Nanobody Substitutions Against a Methanobrevibacter Adhesin

The target is an adhesin from Methanobrevibacter sp.

Target sequence: MLYIDNDNNITLTRSDNATLELTVKDDGMTYDFSNDLVQFTVKRNTVTETVIFQKTFTAGVILIEPSDTSTLNYTDLVYDVQLIKQGGGVYTVIPPRKFTIAEEVNFNVTG
Starting nanobody, numbered sequentially like the target: EVQLVESGGGLVQAGGSLRLSCVASGIISEEYAMAWYRQPPGNERDWVATIGKNKAMYADSVKGRFTVSRDNAKNTLYLQMNSLEPEDTATYYCWDYLRKIWGQGTLVTVSS

A model of the two together, with the target as the first chain:
């Protein structure tokens, strides 16, 4: 299950597949980021340098795979979205928000 | 902690080519954005190129002459520099956007 609230806080069930789509507004108008390098970064908190995982938006979309969340020891994470423009400048499009992992009922099934 | 070490710099005549390497002591995933910058003598550090998973971007002054690439199995970032000009003379640095770390740099001198 994937849930995103009005403040861009994310809840995702551990080991689920998820597709996230990004829309960026600039003064009420859609910003075209197709030529920018846009990255989704998940960390334990805002101060650590250690990244849990990072994804790059392609055609406005990232895919979170089961392996990204299946073995994590922490369930209360943070994420942001930044873009890198021509010239190397870095810009934040989503400031740090919550990324919460919900536990799945069937995670103990072994094949 | 991850460290970046650049190599491959040297003296080359105008019109020549060099390939720079930046070796990371830790994993550099194809997802991670990395860059080359350069600092000409007595000047500020200028952006040269950025590479991410699905694209590379270049400063206008190097577009068509320089190519950024990487070999993730070797944790190495490359900069292939062709058709070198005296104005390409600089110390070249690699940059890791995620970890916010610089290498120590490698000097390229292009003689006229």

Every structure and effect described here is computed by a structural model; the effects are likely, but none has been verified by measurement.

1. Q: If it isn't too much trouble, could you let me know whether I51N + N54Y + L98I is likely to hurt the starting nanobody, the first incumbent, in its interaction with the target? A: Yes, it likely hurts it, so the incumbent stays. In CDR2, binder Asn54 hydrogen-bonds to target Thr58; Tyr54 instead packs against target Thr56 and Thr58. Asn51 loses a slight contact with target Leu37. In CDR3, Ile98 keeps Leu98's contact with target Val51 and adds Thr41 and Gln54. The lost Asn54 hydrogen bond may matter, but the three substitutions are not separated.

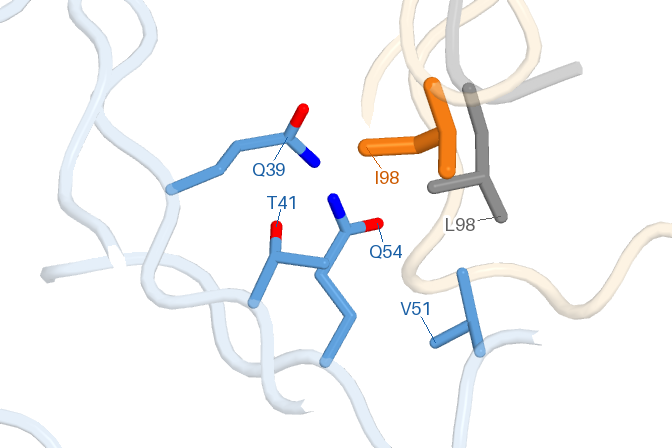
Close-up of L98I near target Gln39, Thr41, Val51 and Gln54, with the old side chain gray, the new one orange and the target's residues blue. The close-ups each come from a single predicted structure, whose polar contacts are dashed; the discussion ignores those that don't recur across predictions.

2. Q: Suppose A33Q + T50Y + K55N were introduced into the incumbent. What would happen to its binding? A: It would probably weaken, and by a large margin; the incumbent stays. Binder Lys55, in CDR2, hydrogen-bonds to the backbone of target Ser34 and Asp36 and packs on Asp36. Ala33 (CDR1) and Thr50 (CDR2) touch the target only lightly. The model cannot place the variant reliably, so no new contacts can be read. Asn55 gives up a positive charge beside an acidic residue, a plausible cost, though any of the three could be responsible.

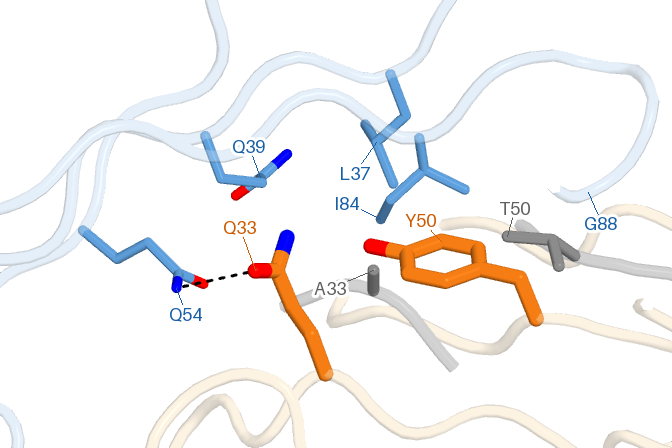
Close-up of A33Q and T50Y near target Leu37, Gln39, Gln54, Ile84 and Gly88.

3. Q: What verdict would you give E31D for binding the target? A: Unfavourable; predicted binding goes down, and Glu31 stays. In CDR1, the Glu31 side chain hydrogen-bonds to target Thr56, both side chain and backbone, while its own backbone bonds to target Gln39. Asp31 keeps packing on target Gln54, but its backbone bond moves there and the Thr56 bonds disappear. The charge is unchanged, so the shorter side chain may simply reach less well here.

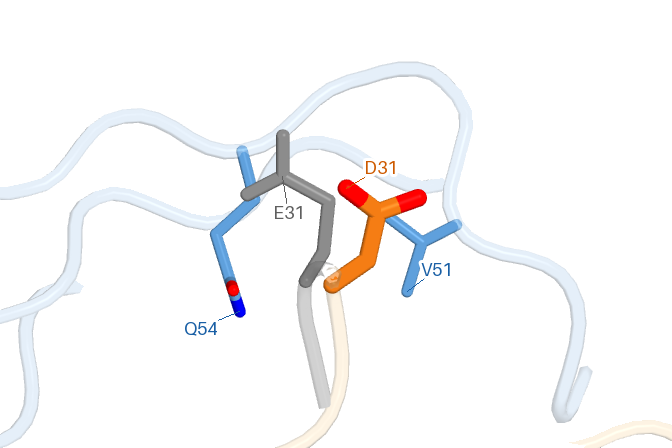
Close-up of E31D, with the old binder laid onto the new pose, near target Val51 and Gln54.

4. Q: If A33I + K55N + A59N were made, would you call the result a stronger or weaker binder? A: Weaker, by a large predicted margin; the incumbent is unchanged. Ala33 and Ala59, in CDR1 and CDR2, make only slight target contacts, whereas Lys55 holds target Ser34 and Asp36. No dependable placement emerges for the variant. Bulkier Ile33 may not fit where alanine does, and Asn55 lacks lysine's charge, but the result cannot be divided among the three.

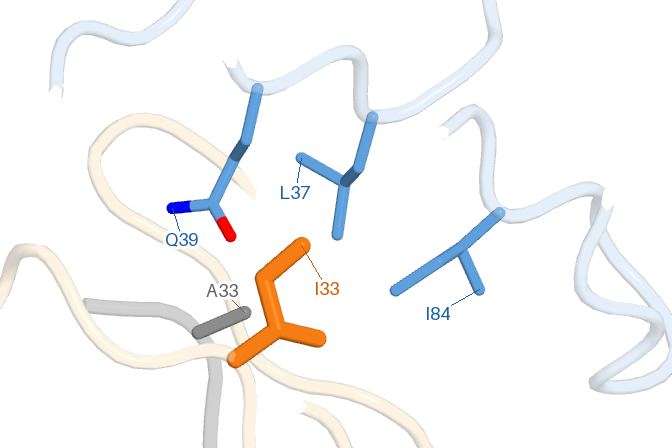
Close-up of A33I near target Leu37, Gln39 and Ile84.

5. Q: Would one anticipate the Y32H + G52M + K55T variant to bind the target less well than the incumbent? A: Yes, the model predicts much weaker binding, and the incumbent stands. Binder Tyr32 (CDR1) packs on target Gln54, Gly52 (CDR2) lightly touches target Leu37, and Lys55 bonds to the backbone of target Ser34 and Asp36. With the variant's pose uncertain, the replacements' contacts are unknown. Met52 adds bulk where there was no side chain, and Thr55 removes a charge; either could contribute.

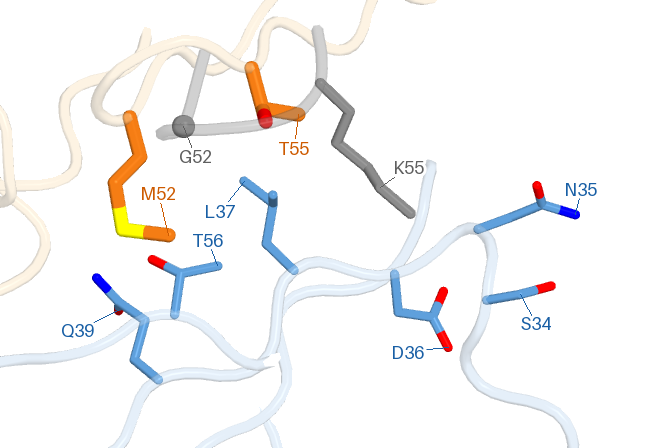
Close-up of K55T and G52M near target Ser34, Asn35, Asp36, Leu37, Gln39 and Thr56.

6. Q: Could you let me know, if it isn't a bother, whether T50L + N54L is likely to hurt the interaction with the target? A: Yes, it likely hurts it; the incumbent remains. Both positions lie in CDR2. Leu50 gains packing on target Ile84, and binder Tyr97 gains a hydrogen bond to the backbone of target Gly88. Against that, Leu54 loses Asn54's hydrogen bond to target Thr58, which a leucine side chain cannot make, and binder Met57 no longer packs on Ile84. The losses may outweigh the gains, though the pair is not separated.

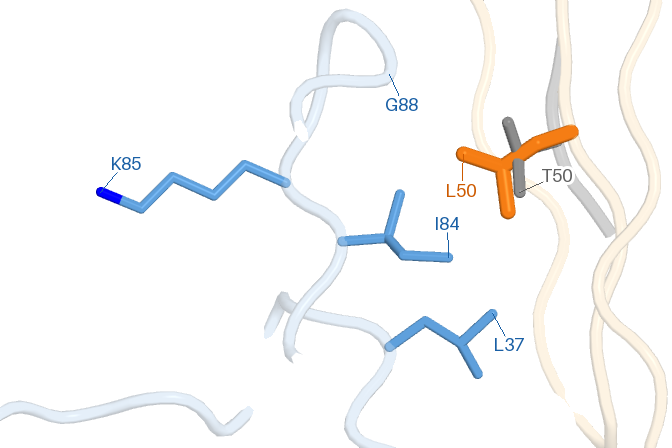
Close-up of T50L near target Leu37, Ile84, Lys85 and Gly88.

7. Q: Suppose Y32F + L98I were introduced into the binder. What would happen to its binding? A: Probably little change at all, so the incumbent is kept. Phe32 in CDR1 still packs on target Gln54 and adds Val51. Ile98 in CDR3 packs on Gln54 rather than on Val51, as Leu98 does. Contact with this patch is largely redistributed between two hydrophobic side chains, which may be why the prediction stays level.

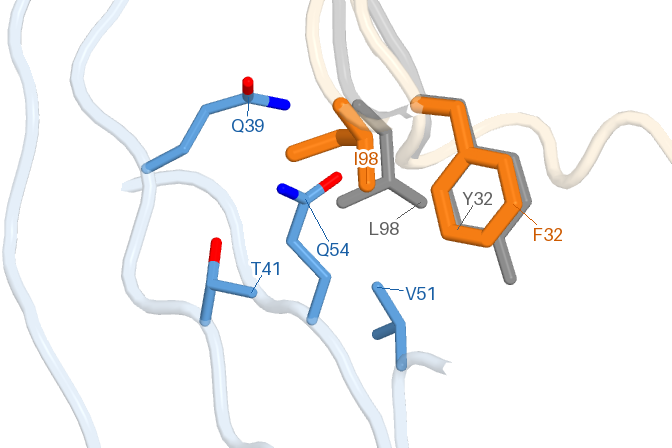
Close-up of L98I and Y32F near target Gln39, Thr41, Val51 and Gln54.

8. Q: What verdict would you give A33L + G52L + L98F for binding the target? A: Strongly unfavourable; predicted binding goes far down, and the incumbent stays. Ala33 and Gly52 sit lightly against the target, and Leu98 packs on target Val51. The variant has no trustworthy pose to compare. All three substitutions add bulk, so crowding is a reasonable suspicion, but not one that can be pinned to a single position.

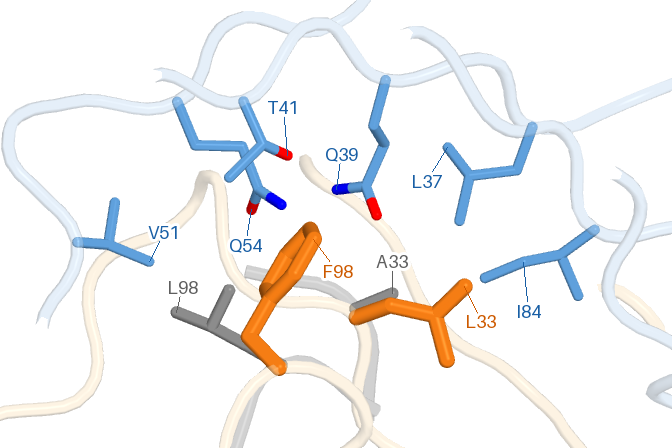
Close-up of L98F and A33L, with the variant laid onto the earlier design's pose, near target Leu37, Gln39, Thr41, Val51, Gln54 and Ile84.

9. Q: If Y32K were made, would you call the result a stronger or weaker binder? A: Stronger, by prediction, and Lys32 enters the new incumbent. This is a single CDR1 substitution, so the effect belongs to it. Yet Tyr32 packs on target Gln54, while Lys32 makes only slight contact with Gln39 and Gln54. The listed contacts do not explain the gain.

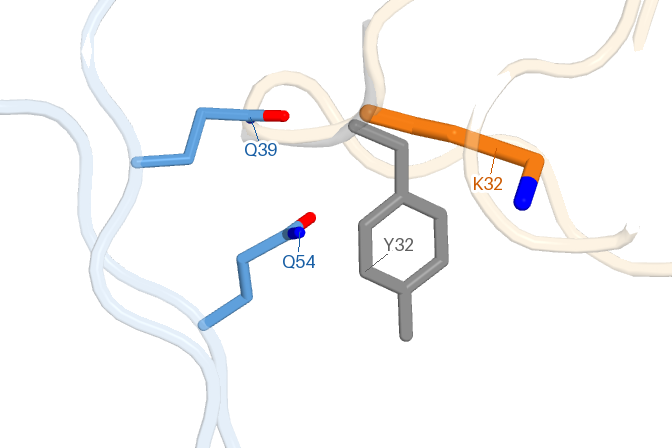
Close-up of Y32K near target Gln39 and Gln54.

10. Q: Would one anticipate the E31D variant to bind the target less well than the incumbent, now carrying Lys32? A: No, comparable binding is predicted, and Glu31 is retained. On this background both acids pack on target Gln54 and Lys55, hydrogen-bond through the side chain to Thr56 and its backbone, and bond to Gln39 through their own backbone. Either length of acidic side chain seems to suffice here, unlike in the earlier Tyr32 background.

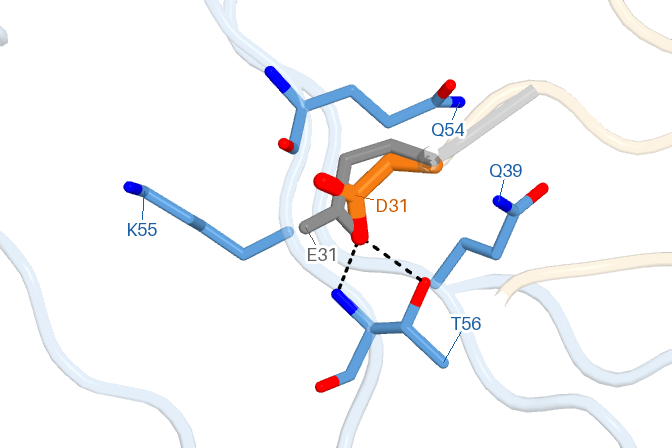
Close-up of E31D near target Gln39, Gln54, Lys55 and Thr56.

11. Q: Might I ask whether E31D + K32N + M57F is likely to hurt the interaction with the target? A: No, it should actually help; all three substitutions pass into the new incumbent. Asp31 keeps Glu31's contacts, and Asn32 touches target Gln39 and Gln54 as lightly as Lys32 does. In CDR2, Met57 packs on target Ile84 and Lys85, whereas Phe57 packs on Asn35, Asp36, Leu37, Lys85 and Gln86. Binder Asn54 gains a hydrogen bond to Thr58 and Tyr97 one to Gly88's backbone, while Lys55 loses its bond to Asp36's backbone. Phenylalanine's larger hydrophobic surface may help, but M57F is not tested alone.

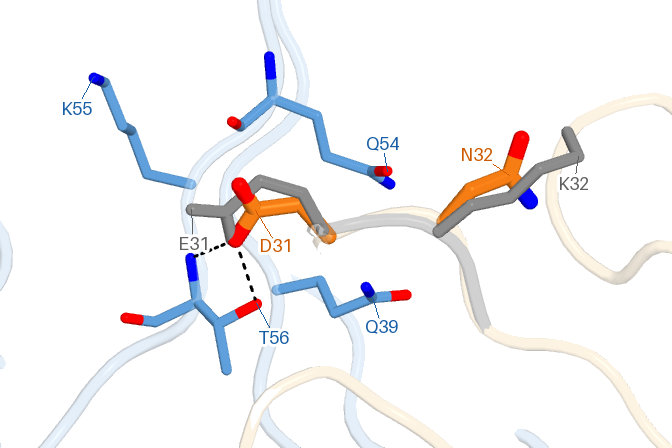
Close-up of E31D and K32N near target Gln39, Gln54, Lys55 and Thr56.

12. Q: Suppose A33D + F57P + Y58F were introduced into the incumbent. What would happen to its binding? A: It would probably weaken greatly, and the incumbent stays. Phe57 covers target residues from Asn35 to Leu37 plus Lys85 and Gln86; neighbouring Tyr58 bonds to Gln86 through its backbone. The variant's placement is too uncertain to show what replaces them. Pro57 lacks the aromatic ring and Asp33 brings a charge, so both are suspects, with neither isolated.

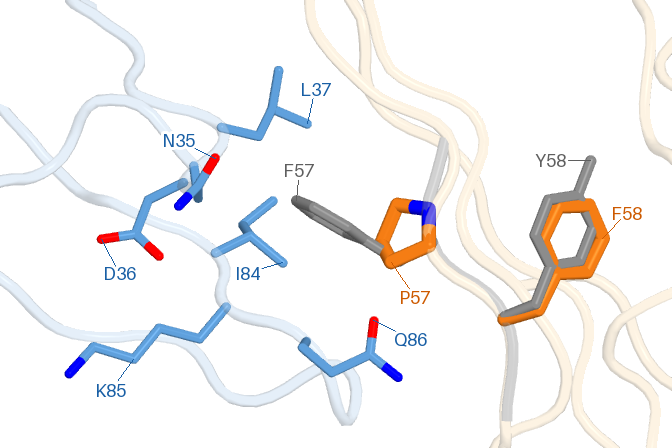
Close-up of F57P and Y58F, with the variant laid onto the earlier design's pose, near target Asn35, Asp36, Leu37, Ile84, Lys85 and Gln86.

13. Q: What verdict would you give D31E + K55R + Y97L for binding the target? A: Unfavourable; predicted binding goes down, and the incumbent holds. Glu31 reproduces Asp31's contacts. Arg55 keeps the bond to Ser34's backbone, adds one to Asn35's backbone and extends its packing to target Leu37. In CDR3, however, Leu97 keeps only Ile84, losing Tyr97's packing on Val90 and its hydrogen bond to Gly88's backbone. Leucine's nonpolar side chain cannot replace that bond, a likely but unisolated cause.

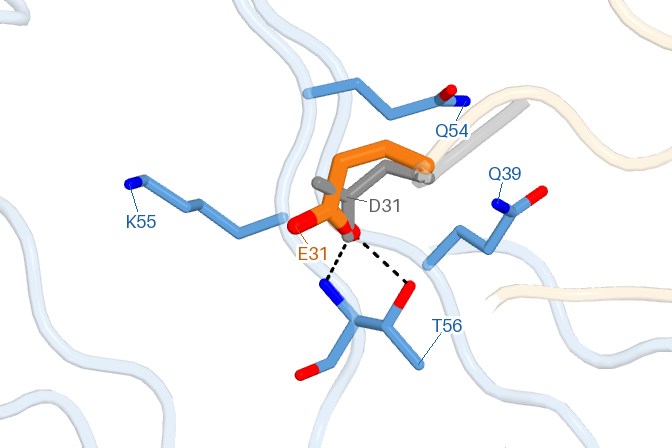
Close-up of D31E near target Gln39, Gln54, Lys55 and Thr56.

14. Q: If N32Q + F57R were made, would you call the result a stronger or weaker binder? A: Much weaker, by prediction; the incumbent is kept. Asn32 makes only light contact with target Gln39 and Gln54, while Phe57 packs broadly across Asn35 to Leu37, Lys85 and Gln86. The model settles on no reliable pose. Arg57 would bring a positive charge near target Lys85, which may be unwelcome, though N32Q cannot be excluded.

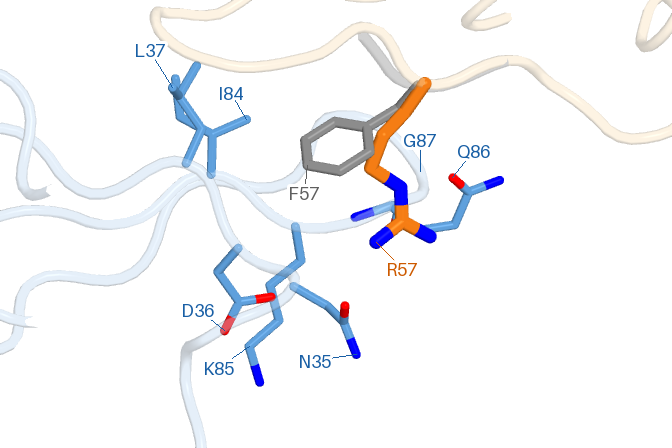
Close-up of F57R, with the variant laid onto the earlier design's pose, near target Asn35, Asp36, Leu37, Ile84, Lys85, Gln86 and Gly87.

15. Q: Would one anticipate the D31A variant to bind the target less well than the incumbent? A: Yes, the model predicts weaker binding, and Asp31 stays. Ala31 keeps the backbone bond to target Gln39 and packing on Gln54, but loses contact with Lys55 and both side-chain hydrogen bonds to Thr56. Alanine has no acidic group to supply them, and as the only substitution it ties the predicted loss to this position.

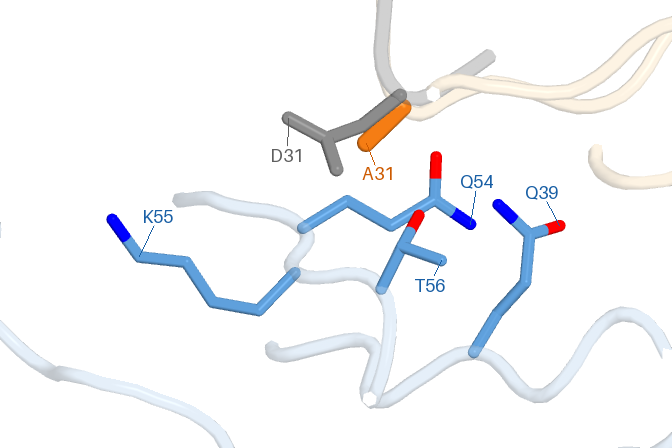
Close-up of D31A near target Gln39, Gln54, Lys55 and Thr56.

16. Q: Would you kindly say whether N32S + A33T + F57Y is likely to hurt the interaction with the target? A: Yes, it likely hurts it badly, so the incumbent remains. Asn32 and Ala33 contact the target lightly; Phe57 is the broad contact, reaching Leu37 and Gln86 among others. The variant yields no firm pose. Tyr57 keeps the ring but adds a polar hydroxyl, and Thr33 adds bulk; the contacts cannot say which matters.

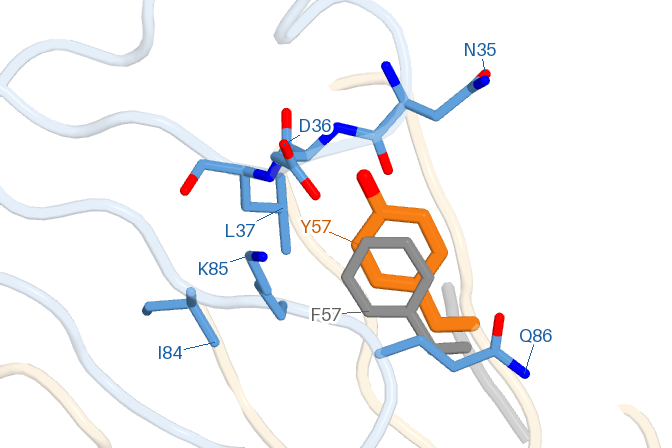
Close-up of F57Y near target Asn35, Asp36, Leu37, Ile84, Lys85 and Gln86.

17. Q: Suppose Y58F were introduced into the binder. What would happen to its binding? A: Probably little change at all, and Tyr58 is retained. Both residues, in CDR2, make the same hydrogen bond to target Gln86 through the backbone. Since the side chain is not involved in that bond, losing its hydroxyl plausibly costs little.

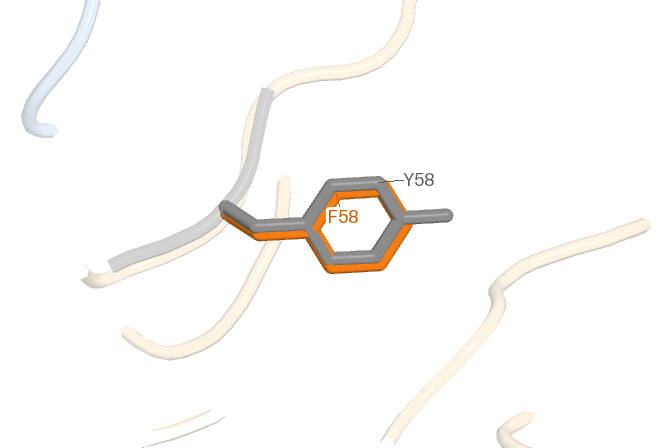
Close-up of Y58F, where no target residue is close enough to be drawn.

18. Q: What verdict would you give A56I + L98A for binding the target? A: Favourable; predicted binding goes up, and both substitutions join the new incumbent. Residue 56, in CDR2, has no lasting target contact before or after. Ala98 gives up Leu98's packing on target Val51 but gains a backbone hydrogen bond to Lys43. Elsewhere, Asn32 now packs on Gln54, Ala33 bonds to Gln39 through its backbone, and Lys55 reaches Leu37. Some contacts go: Trp47 with Gln86, Phe57 with Asn35, and Tyr97's bond to Gly88. A smaller residue 98 may let the loop sit closer, but the two substitutions are not separated.

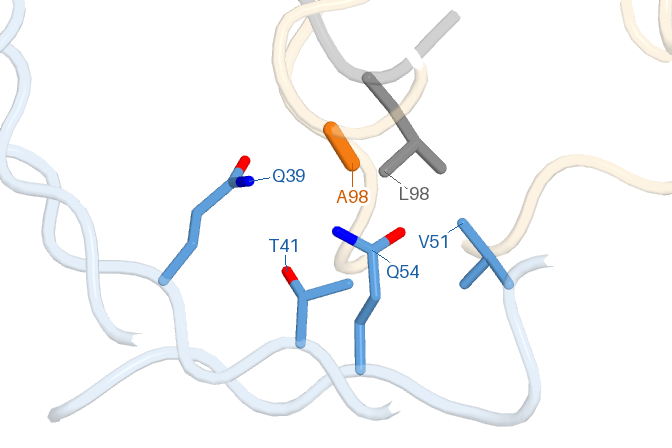
Close-up of L98A near target Gln39, Thr41, Val51 and Gln54.

The last incumbent is the overall best. It carries E31D, Y32N, A56I, M57F and L98A relative to the start, and is predicted to bind far better.

Final nanobody: EVQLVESGGGLVQAGGSLRLSCVASGIISEDNAMAWYRQPPGNERDWVATIGKNKIFYADSVKGRFTVSRDNAKNTLYLQMNSLEPEDTATYYCWDYARKIWGQGTLVTVSS

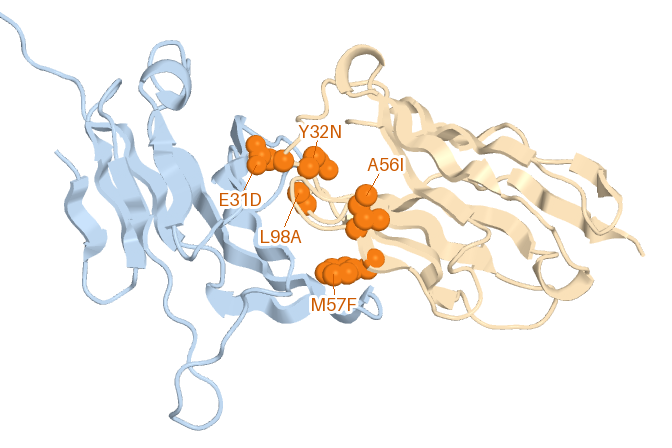
The whole final complex, with the target pale blue, the binder pale orange and the side chains that differ from the start as orange spheres.

What does this target want from a binder? The predictions favor an acidic side chain at 31, facing target Thr56 and Lys55; aspartate or glutamate can serve, depending on the background, but alanine falls short. At 32, lysine improves on tyrosine, and asparagine sits in the best design. At 57, phenylalanine covers target Asp36, Leu37, Lys85 and Gln86; variants with proline, arginine or tyrosine there fare much worse, always alongside other changes.

Keep asparagine at 54 for target Thr58, and a positive charge at 55 near target Ser34 and Asp36. Tyrosine at 97 packs on target Ile84 and Val90, and leucine looks like a poor substitute. At 58 the backbone does the work, so phenylalanine is tolerated. Alanine at 98 appears in the best design, though its share of the gain is unknown.

Avoid enlarging Ala33 or Gly52: every variant that does so is predicted to be far weaker, although neither position is tested alone.